Designing a nanobody against a Bacillaceae transglycosylase

Target, a transglycosylase from Bacillaceae: MPNVKCDHCANEFEINYQTRTIERDIQLAYFICPNCKQEYHSFYTNAKIRARQDKINELWTKARTTPNQIKVKQIIRRIDGLVEQNKQEMNRLREQYEASN

Starting nanobody, numbered sequentially along the chain: QVQLVETGGGLVQPGGSLRLSCTASGFIYFFSDMTWYRQAPGKQRELVAVINSDGKLTNYTDSVRGRFTISRDNTKNMVYLQMNSLKPEDTAVYYCNVYRSDSWGQGTQVTVSS

Modelled complex:
Amino acid sequence: MPNVKCDHCANEFEINYQTRTIERDIQLAYFICPNCKQEYHSFYTNAKIRARQDKINELWTKARTTPNQIKVKQIIRRIDGLVEQNKQEMNRLREQYEASN
Amino acid sequence: QVQLVETGGGLVQPGGSLRLSCTASGFIYFFSDMTWYRQAPGKQRELVAVINSDGKLTNYTDSVRGRFTISRDNTKNMVYLQMNSLKPEDTAVYYCNVYRSDSWGQGTQVTVSS
Repeated sequence: MPNVKCDHCANEFEINYQTRTIERDIQLAYFICPNCKQEYHSFYTNAKIRARQDKINELWTKARTTPNQIKVKQIIRRIDGLVEQNKQEMNRLREQYEASN
Repeated sequence: QVQLVETGGGLVQPGGSLRLSCTASGFIYFFSDMTWYRQAPGKQRELVAVINSDGKLTNYTDSVRGRFTISRDNTKNMVYLQMNSLKPEDTAVYYCNVYRSDSWGQGTQVTVSS
């Protein structure tokens, strides 16, 4: 696994993501440099984003096991729509929580 | 499935520059760690650069450090590799990848020849 270089202490380390709830249904994915303890905030999710991601994963599994190519195409269109919704909402959350700093 | 498309390769003289681009479509890991790899003929695929999900932390293999810069634009789901001071030993097919993905794109050929 590739190591990143801490921009605070130059230590090289493998990222190990952790999650904590910051309020209501909002979760923050973060990691810590093991040397200098600098905390890095990576992304935020809410319950809708997480449920939508579970649905995306289910739809990919369905697409892999479906022999009818017309149905596969329909499944991929649904996936693309859900992915775009998650992209927009995750960007909105990032702006909300990063702007308040 | 993640679909990865690499572009920006080409033929360049030693000392020249190229900028590679990577796009991902289908299911993607929003703000996922992204990597560039390269594979020269007869060699194993090797890591070139890594960037973390928000773009703040990077790393490079020693042979490219100071010459290559990885960056990303998460609003466009794009990852870039700026390659400067290119050398013949940088000749390879370059691939981007989402960390832990077993899906690979076709790659983009970079050829550095005098």

All structures and binding effects described here are computed, not measured.

Trial 1. What happens when the binder takes N59E in CDR2 and Y99F in CDR3? Prediction: The variant ranks lower than the starting design, which remains the running best. One edit adds a negative charge and the other removes a hydroxyl, but neither design settles reliably on the target, so contacts cannot explain the difference.

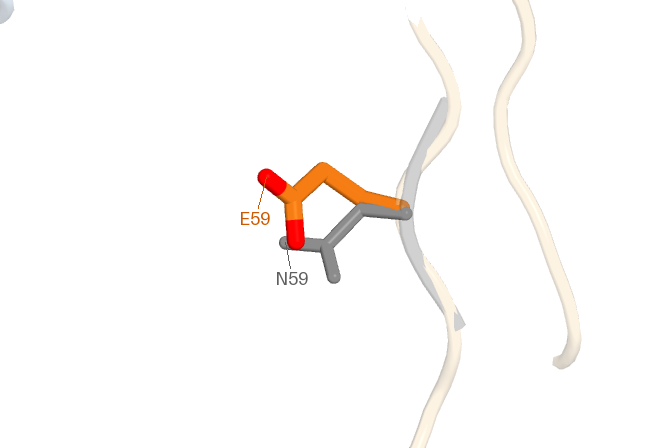
N59E, with the old binder laid onto the new pose, the old side chain gray and the new one orange; target residues, blue in these close-ups, are too distant to be drawn. Dashes in these pictures mark polar contacts in a single prediction; the text goes by what most predictions agree on, which may be fewer bonds.

Trial 2. How does D33I, an exchange of acid for hydrocarbon in CDR1, affect the binder? Prediction: Affinity is expected to be higher, and D33I enters the running best. The previously uncertain pose becomes defined, with I33 resting against target I15 and Y17. A nonpolar side chain plausibly suits these aliphatic and aromatic neighbors.

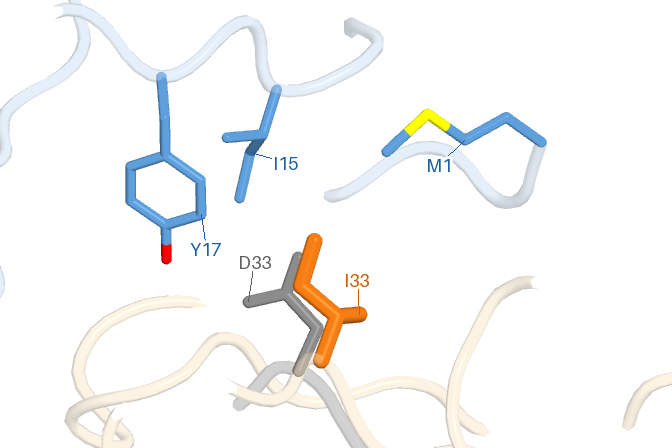
D33I with target M1, I15 and Y17.

Trial 3. What follows from combining G26W in CDR1 with V50D in CDR2? Prediction: The modelled interface deteriorates, and both edits are dropped. In the running best, G26 grazes target W60, I79 and V83, while V50 lies against target P2 and V4. The variant has no dependable pose. Either the bulky indole or a charge at a nonpolar contact could be responsible.

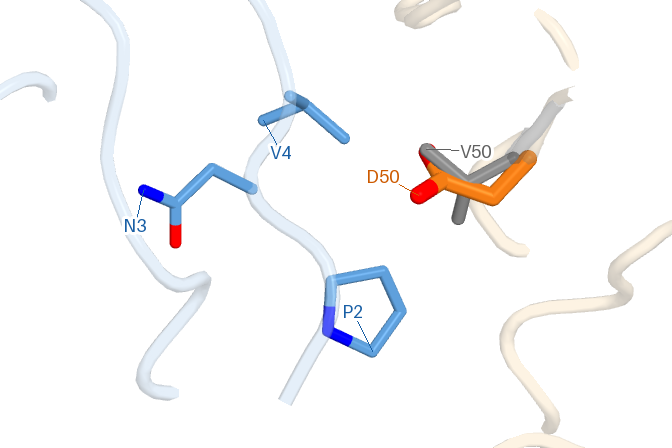
V50D, with the variant laid onto the earlier design's pose, beside target P2, N3 and V4.

Trial 4. How does the small, uncharged edit V50S fare alone? Prediction: The variant is expected to be a much weaker binder and is set aside. Valine's fit against target P2 and V4 gives way to an uncertain pose. Serine carries no charge, so the likely problem, shared with aspartate, is the loss of valine's nonpolar surface.

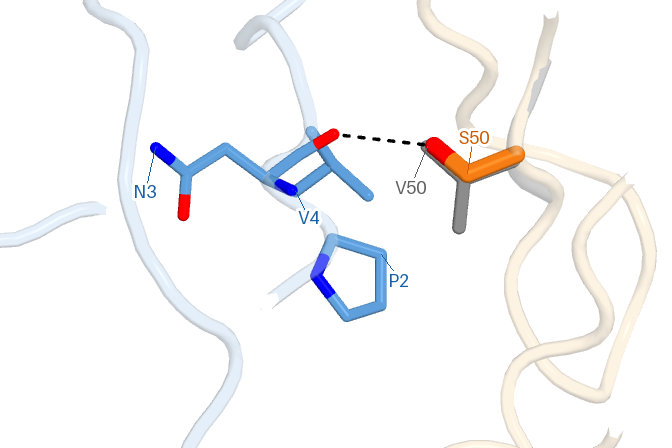
V50S with target P2, N3 and V4.

Trial 5. What does G26L do in CDR1? Prediction: It is predicted to be strongly deleterious, so glycine stays. Target W60, I79 and V83 look like natural partners for leucine, yet glycine's light contact with them is replaced by no reliable placement at all. The loop may lack room for a side chain, or may need a backbone shape that glycine adopts most easily.

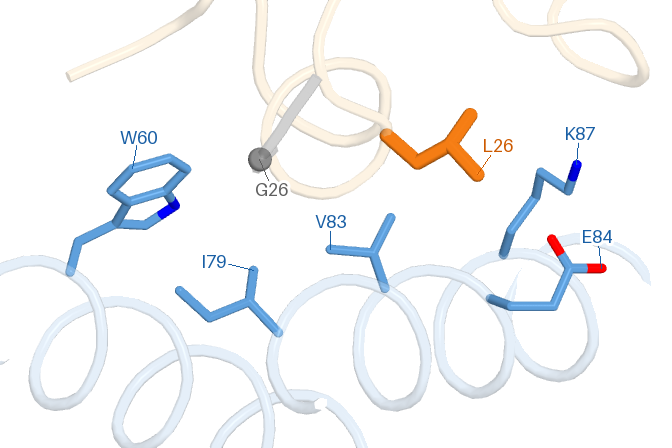
G26L, with the variant laid onto the earlier design's pose, near target W60, I79 and V83.

Trial 6. What is the effect of D54N, which turns a CDR2 acid into its amide? Prediction: The design ranks far higher and becomes the running best, carrying D33I and D54N. D54 only brushes target H41, whereas N54 hydrogen bonds to its backbone. An amide can donate a hydrogen bond, which a charged carboxylate cannot, and this may explain the gain. Elsewhere, binder I28 now meets target V83, and binder K56 forms a salt bridge with target D7.

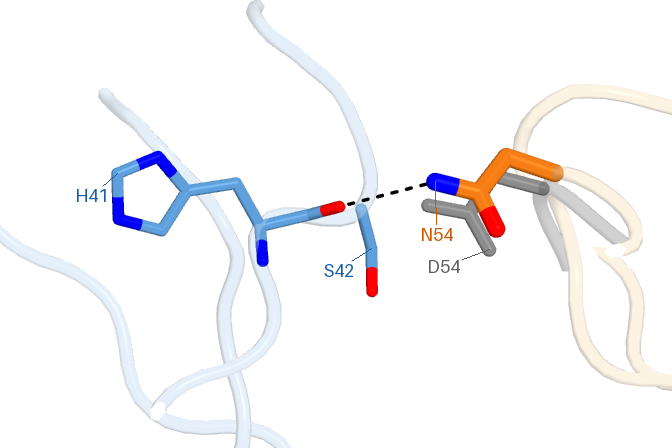
D54N with target H41 and S42.

Trial 7. What comes of placing an aromatic ring at the same position, with N54Y? Prediction: The modelled interface deteriorates sharply, and N54 is kept. The hydrogen bond to the target H41 backbone disappears along with any well-defined pose. Tyrosine can also donate a hydrogen bond, but its hydroxyl probably reaches too far to stand in for the short amide.

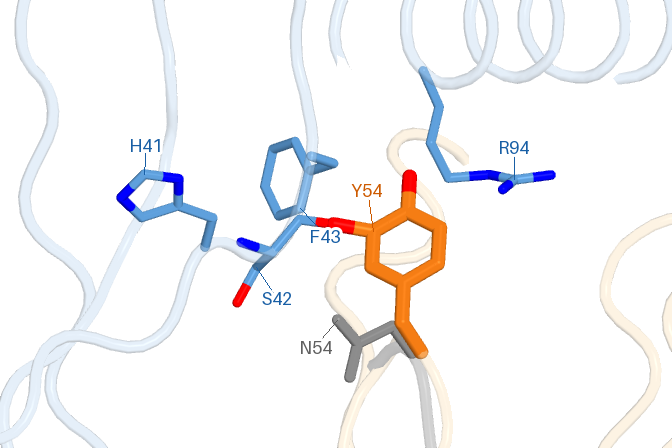
N54Y with target H41, S42, F43 and R94.

Trial 8. How does the binder respond to N59R in CDR2? Prediction: Computed affinity is much lower, so the running best is unchanged. N59 nestles against target N3 and V4 and hydrogen bonds to both the N3 backbone and E12. Arginine might seem a good partner for E12, but the variant cannot be placed with confidence. The compact amide's geometry seems to matter more than an opposite charge.

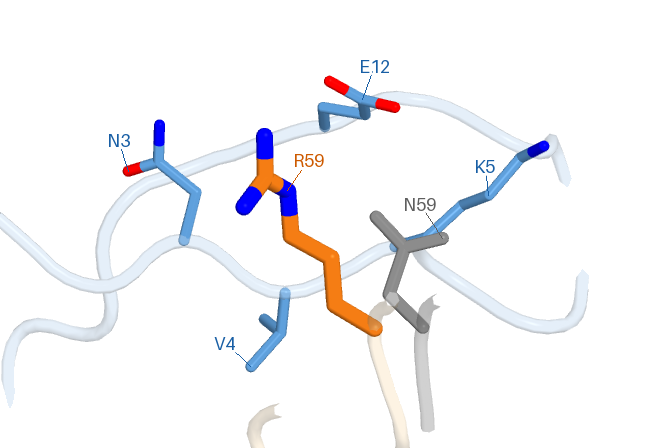
N59R with target N3, V4, K5 and E12.

Trial 9. Where do G26V in CDR1 and Y99H in CDR3 leave the design? Prediction: It ranks lower, and neither edit is carried forward. V26 touches target W60 but lacks the backbone hydrogen bond that G26 makes to it. H99 stays against target M1 and P2 but loses tyrosine's packing and hydrogen bond with E14. Binder R100 gains contact with target M1, while binder I28, F30 and F31 part from target N86, K87 and T45, respectively. Either edit could account for the decline.

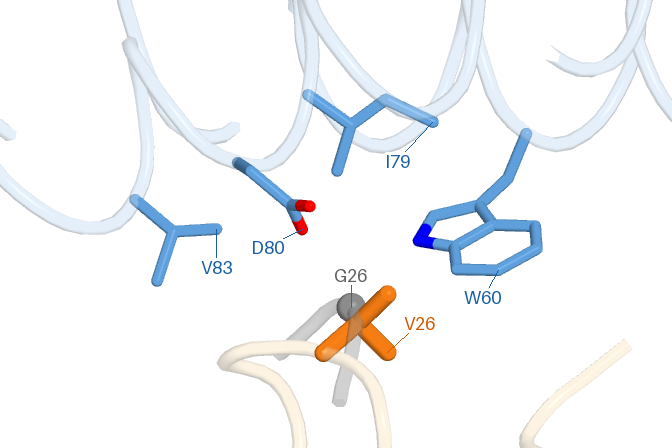
G26V with target W60, I79, D80 and V83.

Trial 10. What happens when I33D restores the original CDR1 aspartate and N52S shortens a CDR2 side chain? Prediction: The variant is expected to be a stronger binder and becomes the running best, differing from the start by N52S and D54N. D33 gives up isoleucine's contact with target I15, but stays against Y17 and hydrogen bonds to it. N52 only skims target I15 and F31, whereas S52 sits against that phenylalanine. Binder S53 gains hydrogen bonds to target Y17 and S42. These gains appear to outweigh losing the binder K56 salt bridge and the contacts of binder F30 and F31 with target K87 and T45. Neither edit can be credited alone, although the contrast with trial 2 suggests that what suits position 33 depends on the nearby CDR2 residues.

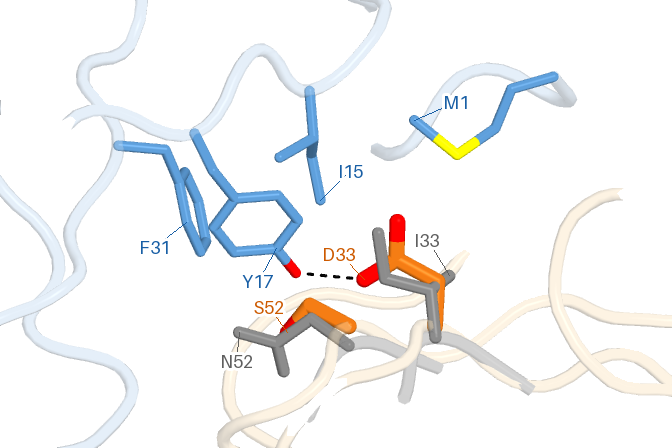
I33D and N52S with target M1, I15, Y17 and F31.

Trial 11. What does F30N, from aromatic to polar in CDR1, bring about? Prediction: Modelled affinity is lower, and F30 stays. Its ring lies against M90 and N91 on a target helix, while N30 makes only glancing contact with target F43. The smaller amide probably cannot cover the surface that the ring buries.

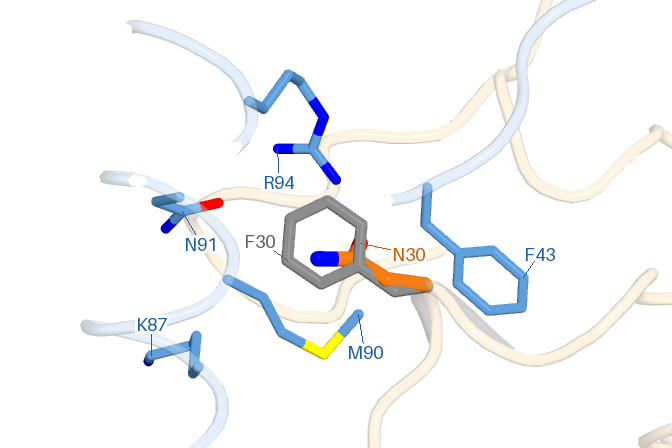
F30N with target F43, M90 and N91.

Trial 12. How do G26K in CDR1 and N54Y in CDR2 fare together? Prediction: The pair is predicted to be highly deleterious and is discarded. G26 hydrogen bonds through its backbone to target W60 and D80, but K26 merely grazes D80. Y54 keeps contact with target S42 and reaches F43 and R94, yet loses asparagine's contact with target F31 and its bond to the H41 backbone. Binder F30 regains target K87, while binder S53 loses its backbone bond to target Y17. The new contacts seem a poor trade for those hydrogen bonds, though the two edits cannot be separated here.

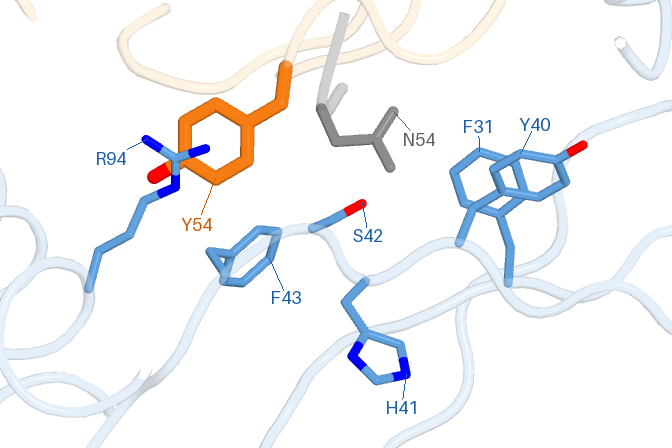
N54Y with target F31, H41, S42, F43 and R94.

Trial 13. What is the result of an aromatic side chain in CDR1, through D33F? Prediction: The design ranks far lower, so D33 remains. F33 meets target P2 and I15 in place of aspartate's packing and hydrogen bond with Y17, and binder K56 loses contact with target Y40. The large ring may shift the neighboring CDR2 loop as well as removing a polar link.

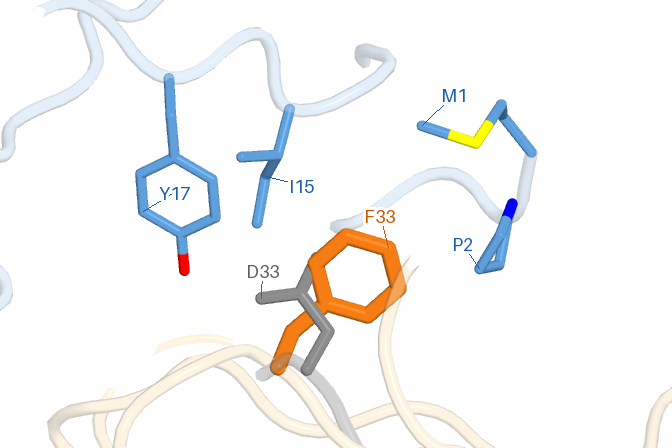
D33F with target P2, I15 and Y17.

Trial 14. What does G26V do by itself? Prediction: The variant is expected to be a weaker binder and is not kept. V26 leans on target W60, but glycine's backbone hydrogen bonds to W60 and D80 are gone. This isolated edit supports the inference that a side chain here hinders the backbone's close approach.

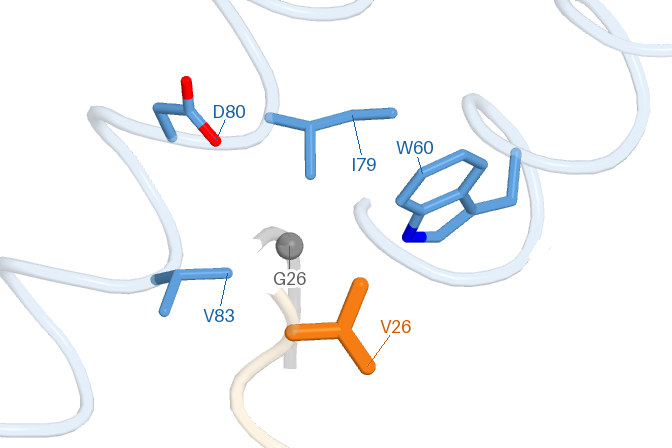
G26V with target W60, I79, D80 and V83.

Trial 15. How does CDR1 respond to G26E together with F31Y? Prediction: The modelled interface deteriorates, leaving the running best as it is. E26 makes no lasting contact with the target, forfeiting the bonds to W60 and D80, and its charge may be repelled by D80. Binder Y31 retains phenylalanine's contacts with target F43 and M90 but not with Q53. The hydroxyl's own effect is unclear, since the loss of glycine could explain the result.

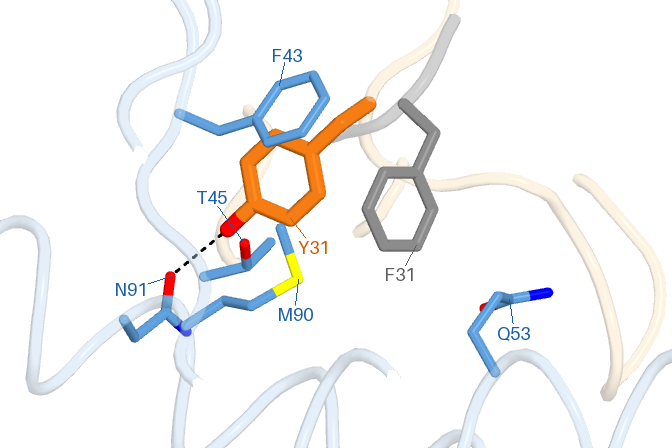
F31Y with target F43, Q53 and M90.

Trial 16. What follows from the aliphatic edit D33L in CDR1? Prediction: Expected affinity is lower, and aspartate is retained. L33 only brushes target P2, V4 and I15, and no longer engages Y17, although binder F30 regains target K87. Aspartate here and isoleucine in trial 2 both reach Y17, while leucine and phenylalanine do not, so that contact may matter more than polarity alone.

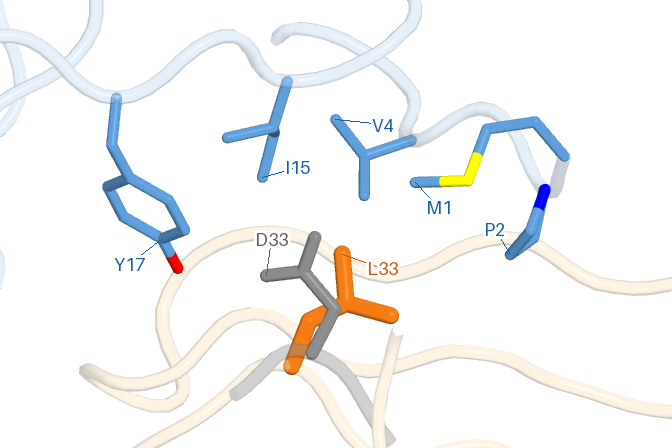
D33L with target P2, V4, I15 and Y17.

The overall best is the design from trial 10, carrying N52S and D54N. It ranks far higher than the start, and its interface is predicted with moderate confidence.

Final nanobody: QVQLVETGGGLVQPGGSLRLSCTASGFIYFFSDMTWYRQAPGKQRELVAVISSNGKLTNYTDSVRGRFTISRDNTKNMVYLQMNSLKPEDTAVYYCNVYRSDSWGQGTQVTVSS

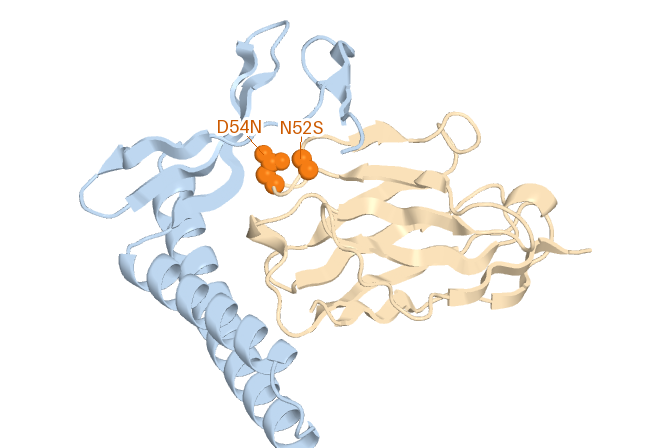
The final complex, with the target pale blue, the binder pale orange and side chains that differ from the start as orange spheres.

Against this target, the predictions favor compact polar side chains in CDR2. Binder N54 bonds to the target H41 backbone, N59 to the N3 backbone and E12, and S53 to Y17 and S42. Binder S52 fits against target F31, and with S52 and N54 present, aspartate is the preferred residue tried at position 33, where it engages target Y17. Nonpolar contacts complete the interface: binder V50 with target P2 and V4, and binder F30 and F31 with the surface around target M90. Binder L57, never edited, also lies against target V4, F13, F31 and Y40.

The predictions also favor glycine at binder position 26, whose backbone bonds to target W60 and D80. They argue against adding a side chain there, making positions 30 or 50 polar, putting long or bulky residues at 54 or 59, and using leucine or phenylalanine at 33.